Q: The target is a GGDEF domain-containing protein from Sutterella wadsworthensis: MTASEQHKNQVIAEQYKTLIKESQRDPLTGVYNRMAFEEIASRKAPLPPMCAVAMIDIDHFKRINDTRGHLFGDSILSAVGETLRRNLDKQDLIYRYGGDEFCVVISGITEESLATVAQHLLAKLGTISTKTAQISNYLPEGDGLSATIGLSTITTPNDHKDILKLIEEADHALYRAKRAGRCASALKEKEA

The starting nanobody, numbered sequentially along the chain, is: QVQLQESGGGLVQAGGSLRLSCAASGRGVIILGMGWFRQAPGKEREFVAAVGSYSGTTYNADSVKGRFTISRDNAKNTVSLQMNSLKPEDTAVYYCAARVFGRSAGELFNYWGQGTQVTVSS

Computed backbone of the complex, before any changes:
Amino acid sequence: MTASEQHKNQVIAEQYKTLIKESQRDPLTGVYNRMAFEEIASRKAPLPPMCAVAMIDIDHFKRINDTRGHLFGDSILSAVGETLRRNLDKQDLIYRYGGDEFCVVISGITEESLATVAQHLLAKLGTISTKTAQISNYLPEGDGLSATIGLSTITTPNDHKDILKLIEEADHALYRAKRAGRCASALKEKEA
Amino acid sequence: QVQLQESGGGLVQAGGSLRLSCAASGRGVIILGMGWFRQAPGKEREFVAAVGSYSGTTYNADSVKGRFTISRDNAKNTVSLQMNSLKPEDTAVYYCAARVFGRSAGELFNYWGQGTQVTVSS
């Protein structure tokens, strides 16, 4: 990639950040809200190279709400937001786009490091107690929050994908991950 | 909110062709994929075909490969299913389905149309 192309990619990256500067924050989690997410997604502007999307879904969140009530569920979501903000770079963008669903746009990522970042995030989310919503480096086995992550491919200099294409990839990967332990016959669709 | 409207169903002779269309409407929604399912009387609903809105990747059930072609027009949020070499066993209600972003990923398709009848006579 030439120096001119690197500069153009940096300008594109700053345009994405500018689009969400005015972003509305989710007051519960401190990350960007659904409206901010929809605004950047609707722009369809190409992402710079070395970007990926991670879609994160909290496992069994409905059960947590049903069992412990919505105020406790809110405490879990607040802890999730804090954990994500503390364990991602300042350049990364974090959105809560659904009740228990988060989207992260990761910048400056390589293929070797993407899986490591995802495993690190899963490990850090696992330090949130499902009994207390407190973050602890030591929890009894089975007490840590479980989450599922779907990852997009990484953008390259020759593949200027927009955020929506990466979101589609990550959303499909998240679906596959949640279907661990497949029903072979009914799901041969592999589908979408 | 997303609304899906199917069209193009009807009666056709075996060996014939039909083209189904589905238009998705709704403000402020991101549709990641669209597809078709079908349900014959007394049977479970089965997958037919799907296409990713941004990848363009198409998927077809084995039972329709080579005979059915799915295509999409992202600008209009429209998906079409060209059905060729139709057989009596293709007789079913065909449902348009969409994957709308911002819903739990436990279900791949989270919005459904009302369905359109396809009847293939011998």

A: All structures and binding effects here are model predictions, not experimental findings.

Q: What do Y54W and S104F do to the nanobody?

A: Predicted affinity falls sharply. In CDR2, Y54 lies against target L164, K165 and E168, while S104 in CDR3 only grazes target D57 and E101. Either larger side chain might crowd the interface, but the mutant cannot be placed reliably, so the cause is uncertain.

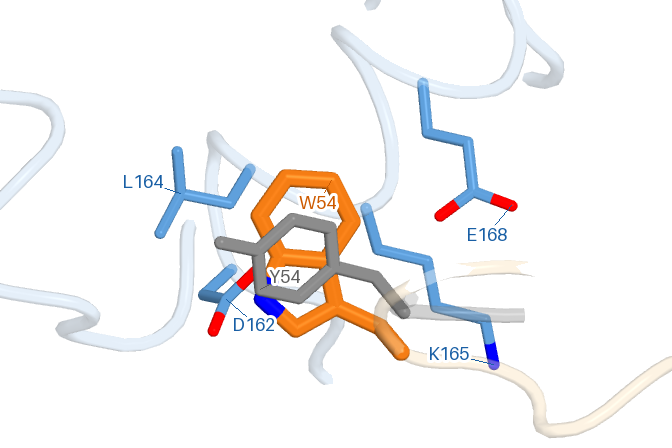
Y54W overlaid on the earlier pose near L164, K165 and E168, with the old side chain gray, the new orange and target residues blue. Throughout, dashed lines are the polar contacts of just the one model drawn; the text goes by what most predictions agree on, which may be fewer bonds.

Q: What about G33R, G52Y and A105S?

A: They are predicted to strengthen binding greatly, giving a new running best with a shifted pose. The glycines offered little contact. Now R33 in CDR1 forms a salt bridge with target D171, and Y52 rests against target E168 and H172, hydrogen-bonding to the histidine. S105 trades contact with target L174 for hydrogen bonds to D57 and E101. This mutant cannot apportion the credit.

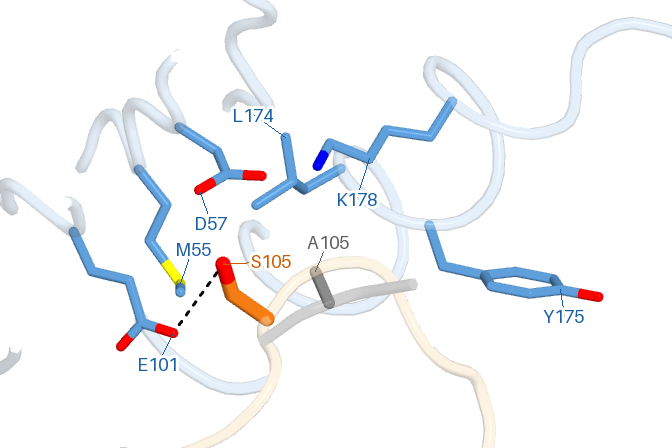
A105S near target D57, E101 and L174.

Q: And F101P in CDR3?

A: It comes out ahead in the prediction and is kept. Proline gives up phenylalanine's contacts with target M55 and I167 but retains F37 and Y97. Backbone hydrogen bonds appear from P101 to target R34 and from binder R103 to target E101, so the rigid ring may favor a better-fitting loop shape.

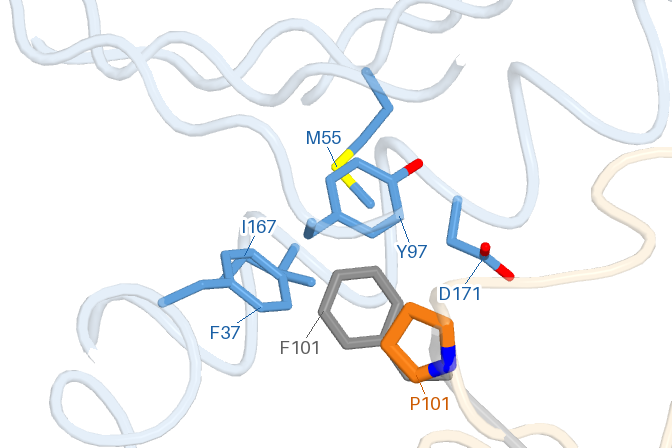
F101P near target F37, M55, Y97 and I167.

Q: How do S55A and G106R fare?

A: Predicted affinity is essentially unchanged, and neither is kept. A55 loses serine's side-chain hydrogen bond to target E168 but preserves the backbone one. R106 reaches target K178, which glycine only brushed, and bonds to its backbone. The effects may cancel, or both may be small.

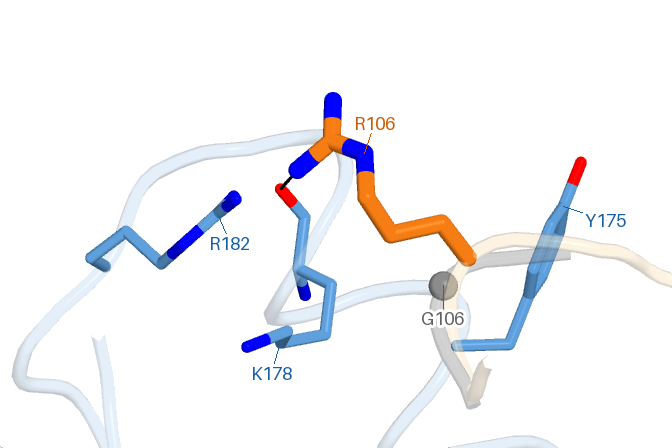
G106R near target Y175, K178 and R182.

Q: What happens with Y52F, R103F and G106N?

A: The mutant comes out far behind in the prediction. F52 lacks the hydroxyl that bonds to target H172, F103 loses the backbone bond to target E101, and N106 gains one to target R182. The pose shifts, and binder I30 leaves target F37 and L164. No single edit can be blamed.

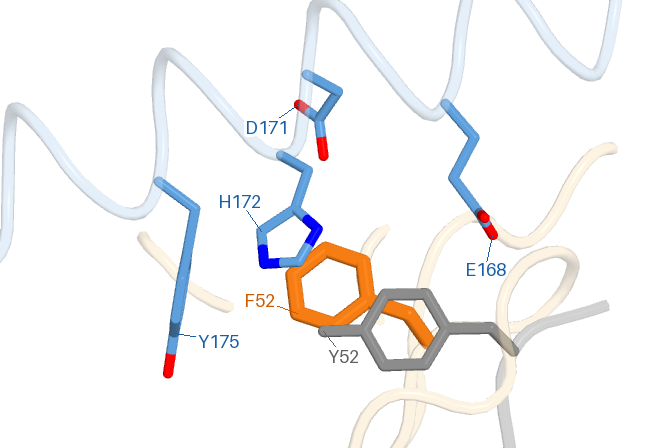
Y52F near target E168, H172 and Y175.

Q: And Y54H with S105N?

A: The pair is predicted to weaken binding greatly. H54 gains a hydrogen bond to target D162, but it and binder I30 lose target L164. N105 adds a bond to target D100 while leaving L174. The new polar contacts apparently fail to repay the lost hydrophobic ones.

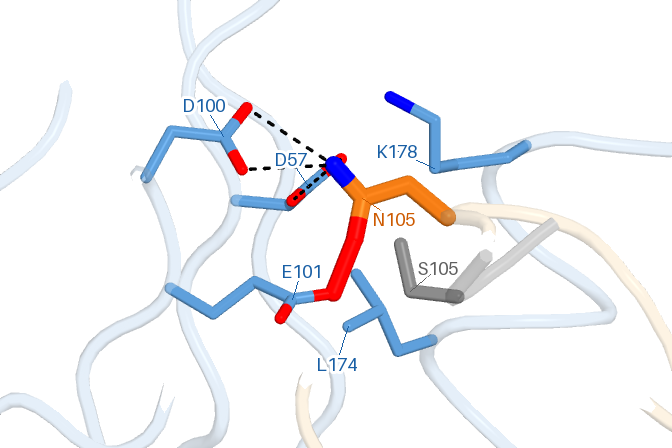
S105N near target D57, D100 and L174.

Q: What does L108P do in CDR3?

A: Predicted affinity drops steeply. Proline keeps leucine's contact with target Y175 and adds A184 and L187, but binder Y52 loses target H172 and binder I30 loses target L164. Constraining the backbone here may disturb how the other loops sit.

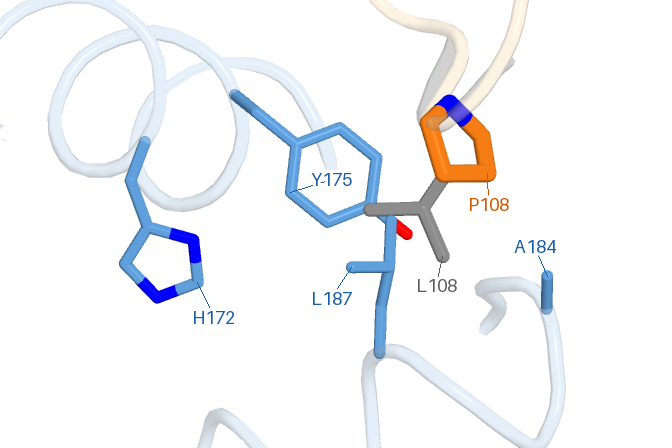
L108P near target Y175, A184 and L187.

Q: And R33Q?

A: It lands far behind in the prediction, with no dependable pose. Neutral glutamine cannot reproduce arginine's salt bridge to target D171, suggesting that this charge pair anchors the complex.

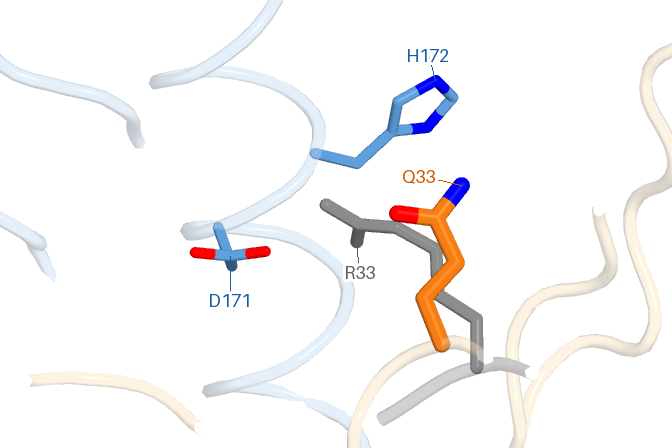
R33Q near target D171 and H172.

Q: How about S53L with S105A?

A: Predicted affinity rises, making this the running best. L53 keeps serine's backbone bond to target E168. Restored A105 gives up the hydroxyl bond to target D57 but nestles among D57, L174 and K178, with a backbone bond to E101. That snug fit may help, though neither edit is isolated.

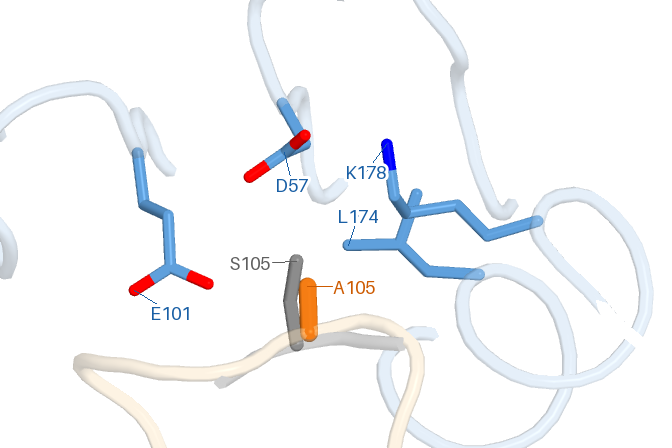
S105A near target D57, E101, L174 and K178.

Q: What follows from I30T, Y54I and A105T?

A: They are predicted to weaken binding severely. In CDR1, I30 touches target F37, E38, A41 and L164; threonine trades this largely hydrophobic patch for hydrogen bonds to E38. I54 keeps tyrosine's partners, while branched T105 retains only target D57. The losses at 30 and 105 are plausible causes.

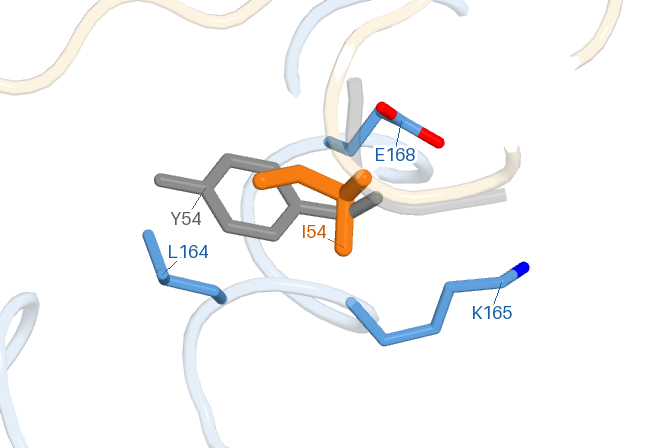
Y54I near target L164, K165 and E168.

Q: And Y52R alone?

A: Predicted affinity falls. Arginine still touches target E168 and H172, but exchanges the hydrogen bond to H172 for a salt bridge with E168. Tyrosine's ring and hydroxyl seem to suit this spot better than added charge.

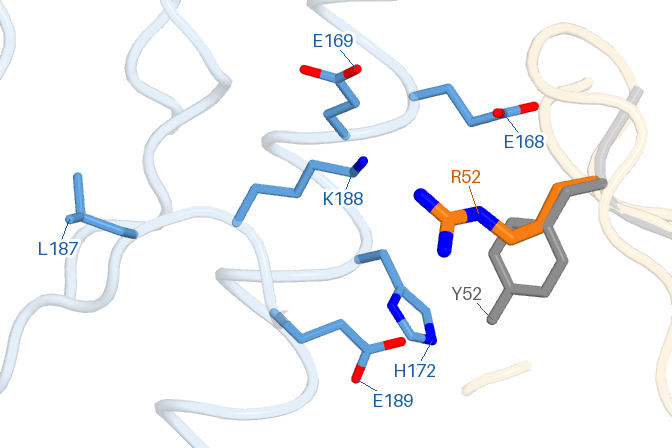
Y52R near target E168 and H172.

Q: What about P101I?

A: It comes out behind in the prediction. Isoleucine retains target F37 and Y97 but loses the backbone bond to R34. Binder I30 and A105 also leave target L164 and L174, respectively. As with phenylalanine, hydrophobic bulk seems a poor substitute for proline's shape.

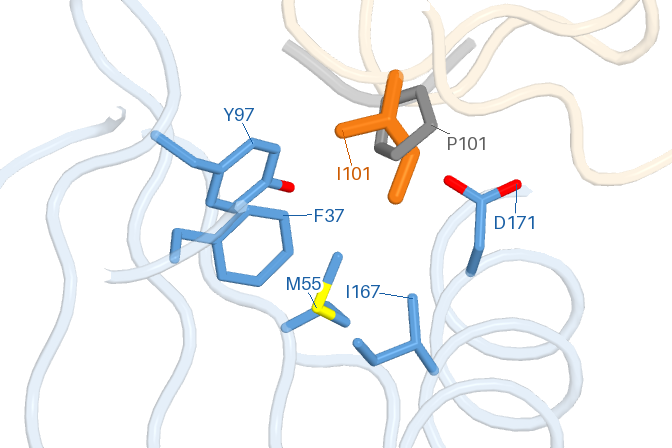
P101I near target F37 and Y97.

Q: How do Y52M, Y54L and R103N compare?

A: Predicted affinity falls a long way. M52 cannot make tyrosine's hydrogen bond to target H172, and binder I30 loses target L164. L54 and N103 preserve their predecessors' contacts, so the interface changes explain the size of the drop only partly.

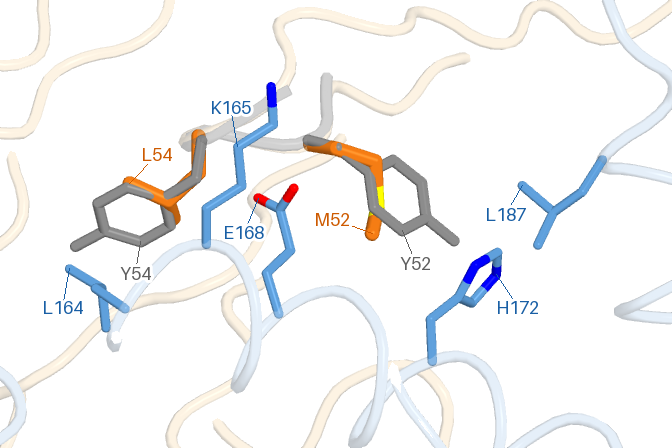
Y54L and Y52M near target L164, K165, E168 and H172.

Q: And Y54N, G102A and G106E?

A: The prediction puts this mutant far behind, without a trustworthy pose. N54 removes the ring lying against target L164 and K165, A102 restricts a backbone that bonds to target E101, and E106 adds charge near target Y175 and K178. Which matters is unresolved.

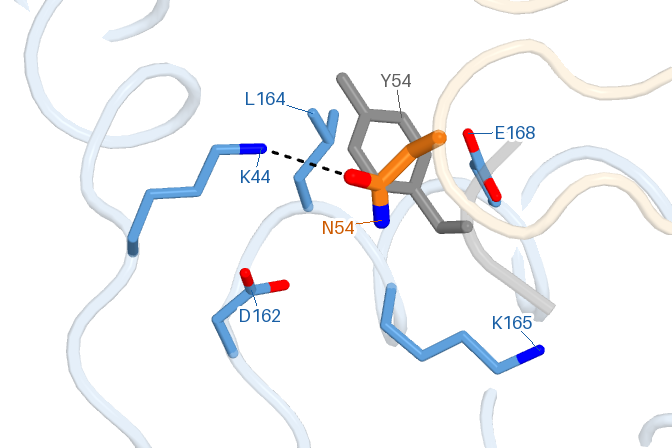
Y54N near target L164, K165 and E168.

Q: What does S104A do?

A: Predicted affinity holds about level, and the running best stands. Both side chains merely skim target E101. Binder R103 loses its backbone bond to that residue at no evident cost.

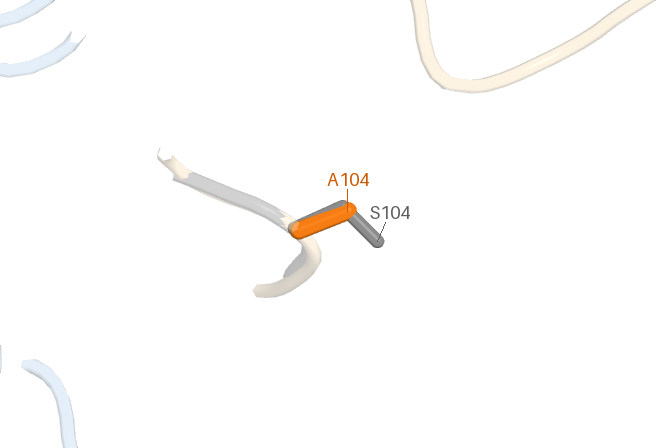
S104A, with no target residue close enough to be drawn.

Q: Which design is best overall?

A: The one carrying G33R, G52Y, S53L and F101P, which is far ahead of the start in the prediction: QVQLQESGGGLVQAGGSLRLSCAASGRGVIILRMGWFRQAPGKEREFVAAVYLYSGTTYNADSVKGRFTISRDNAKNTVSLQMNSLKPEDTAVYYCAARVPGRSAGELFNYWGQGTQVTVSS

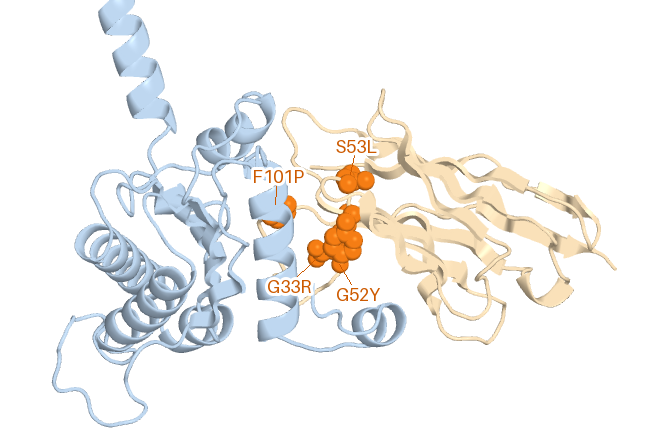
The final complex, with the target pale blue, the binder pale orange and side chains that differ from the start as orange spheres.

Q: What does this target want from a binder?

A: The predictions favor arginine at binder position 33, joining R99 against target D171, and tyrosine at 52 for target H172, with the CDR2 backbone bonding to target E168. In CDR3 they favor proline at 101 beside target F37 and Y97, and leucine at 108 against target Y175. Single edits support the choices at 33, 52, 101 and 108.

Less certainly, they favor hydrophobic I30 and aromatic Y54 over target L164, and a small residue at 105 beside target L174. Every mutant replacing Y54 falls far behind in the prediction, though each carries other edits.

Avoid removing the charge at 33, putting proline at 108, or trading hydrophobic contact for extra hydrogen bonds, a trade that repeatedly accompanies weaker predicted binding.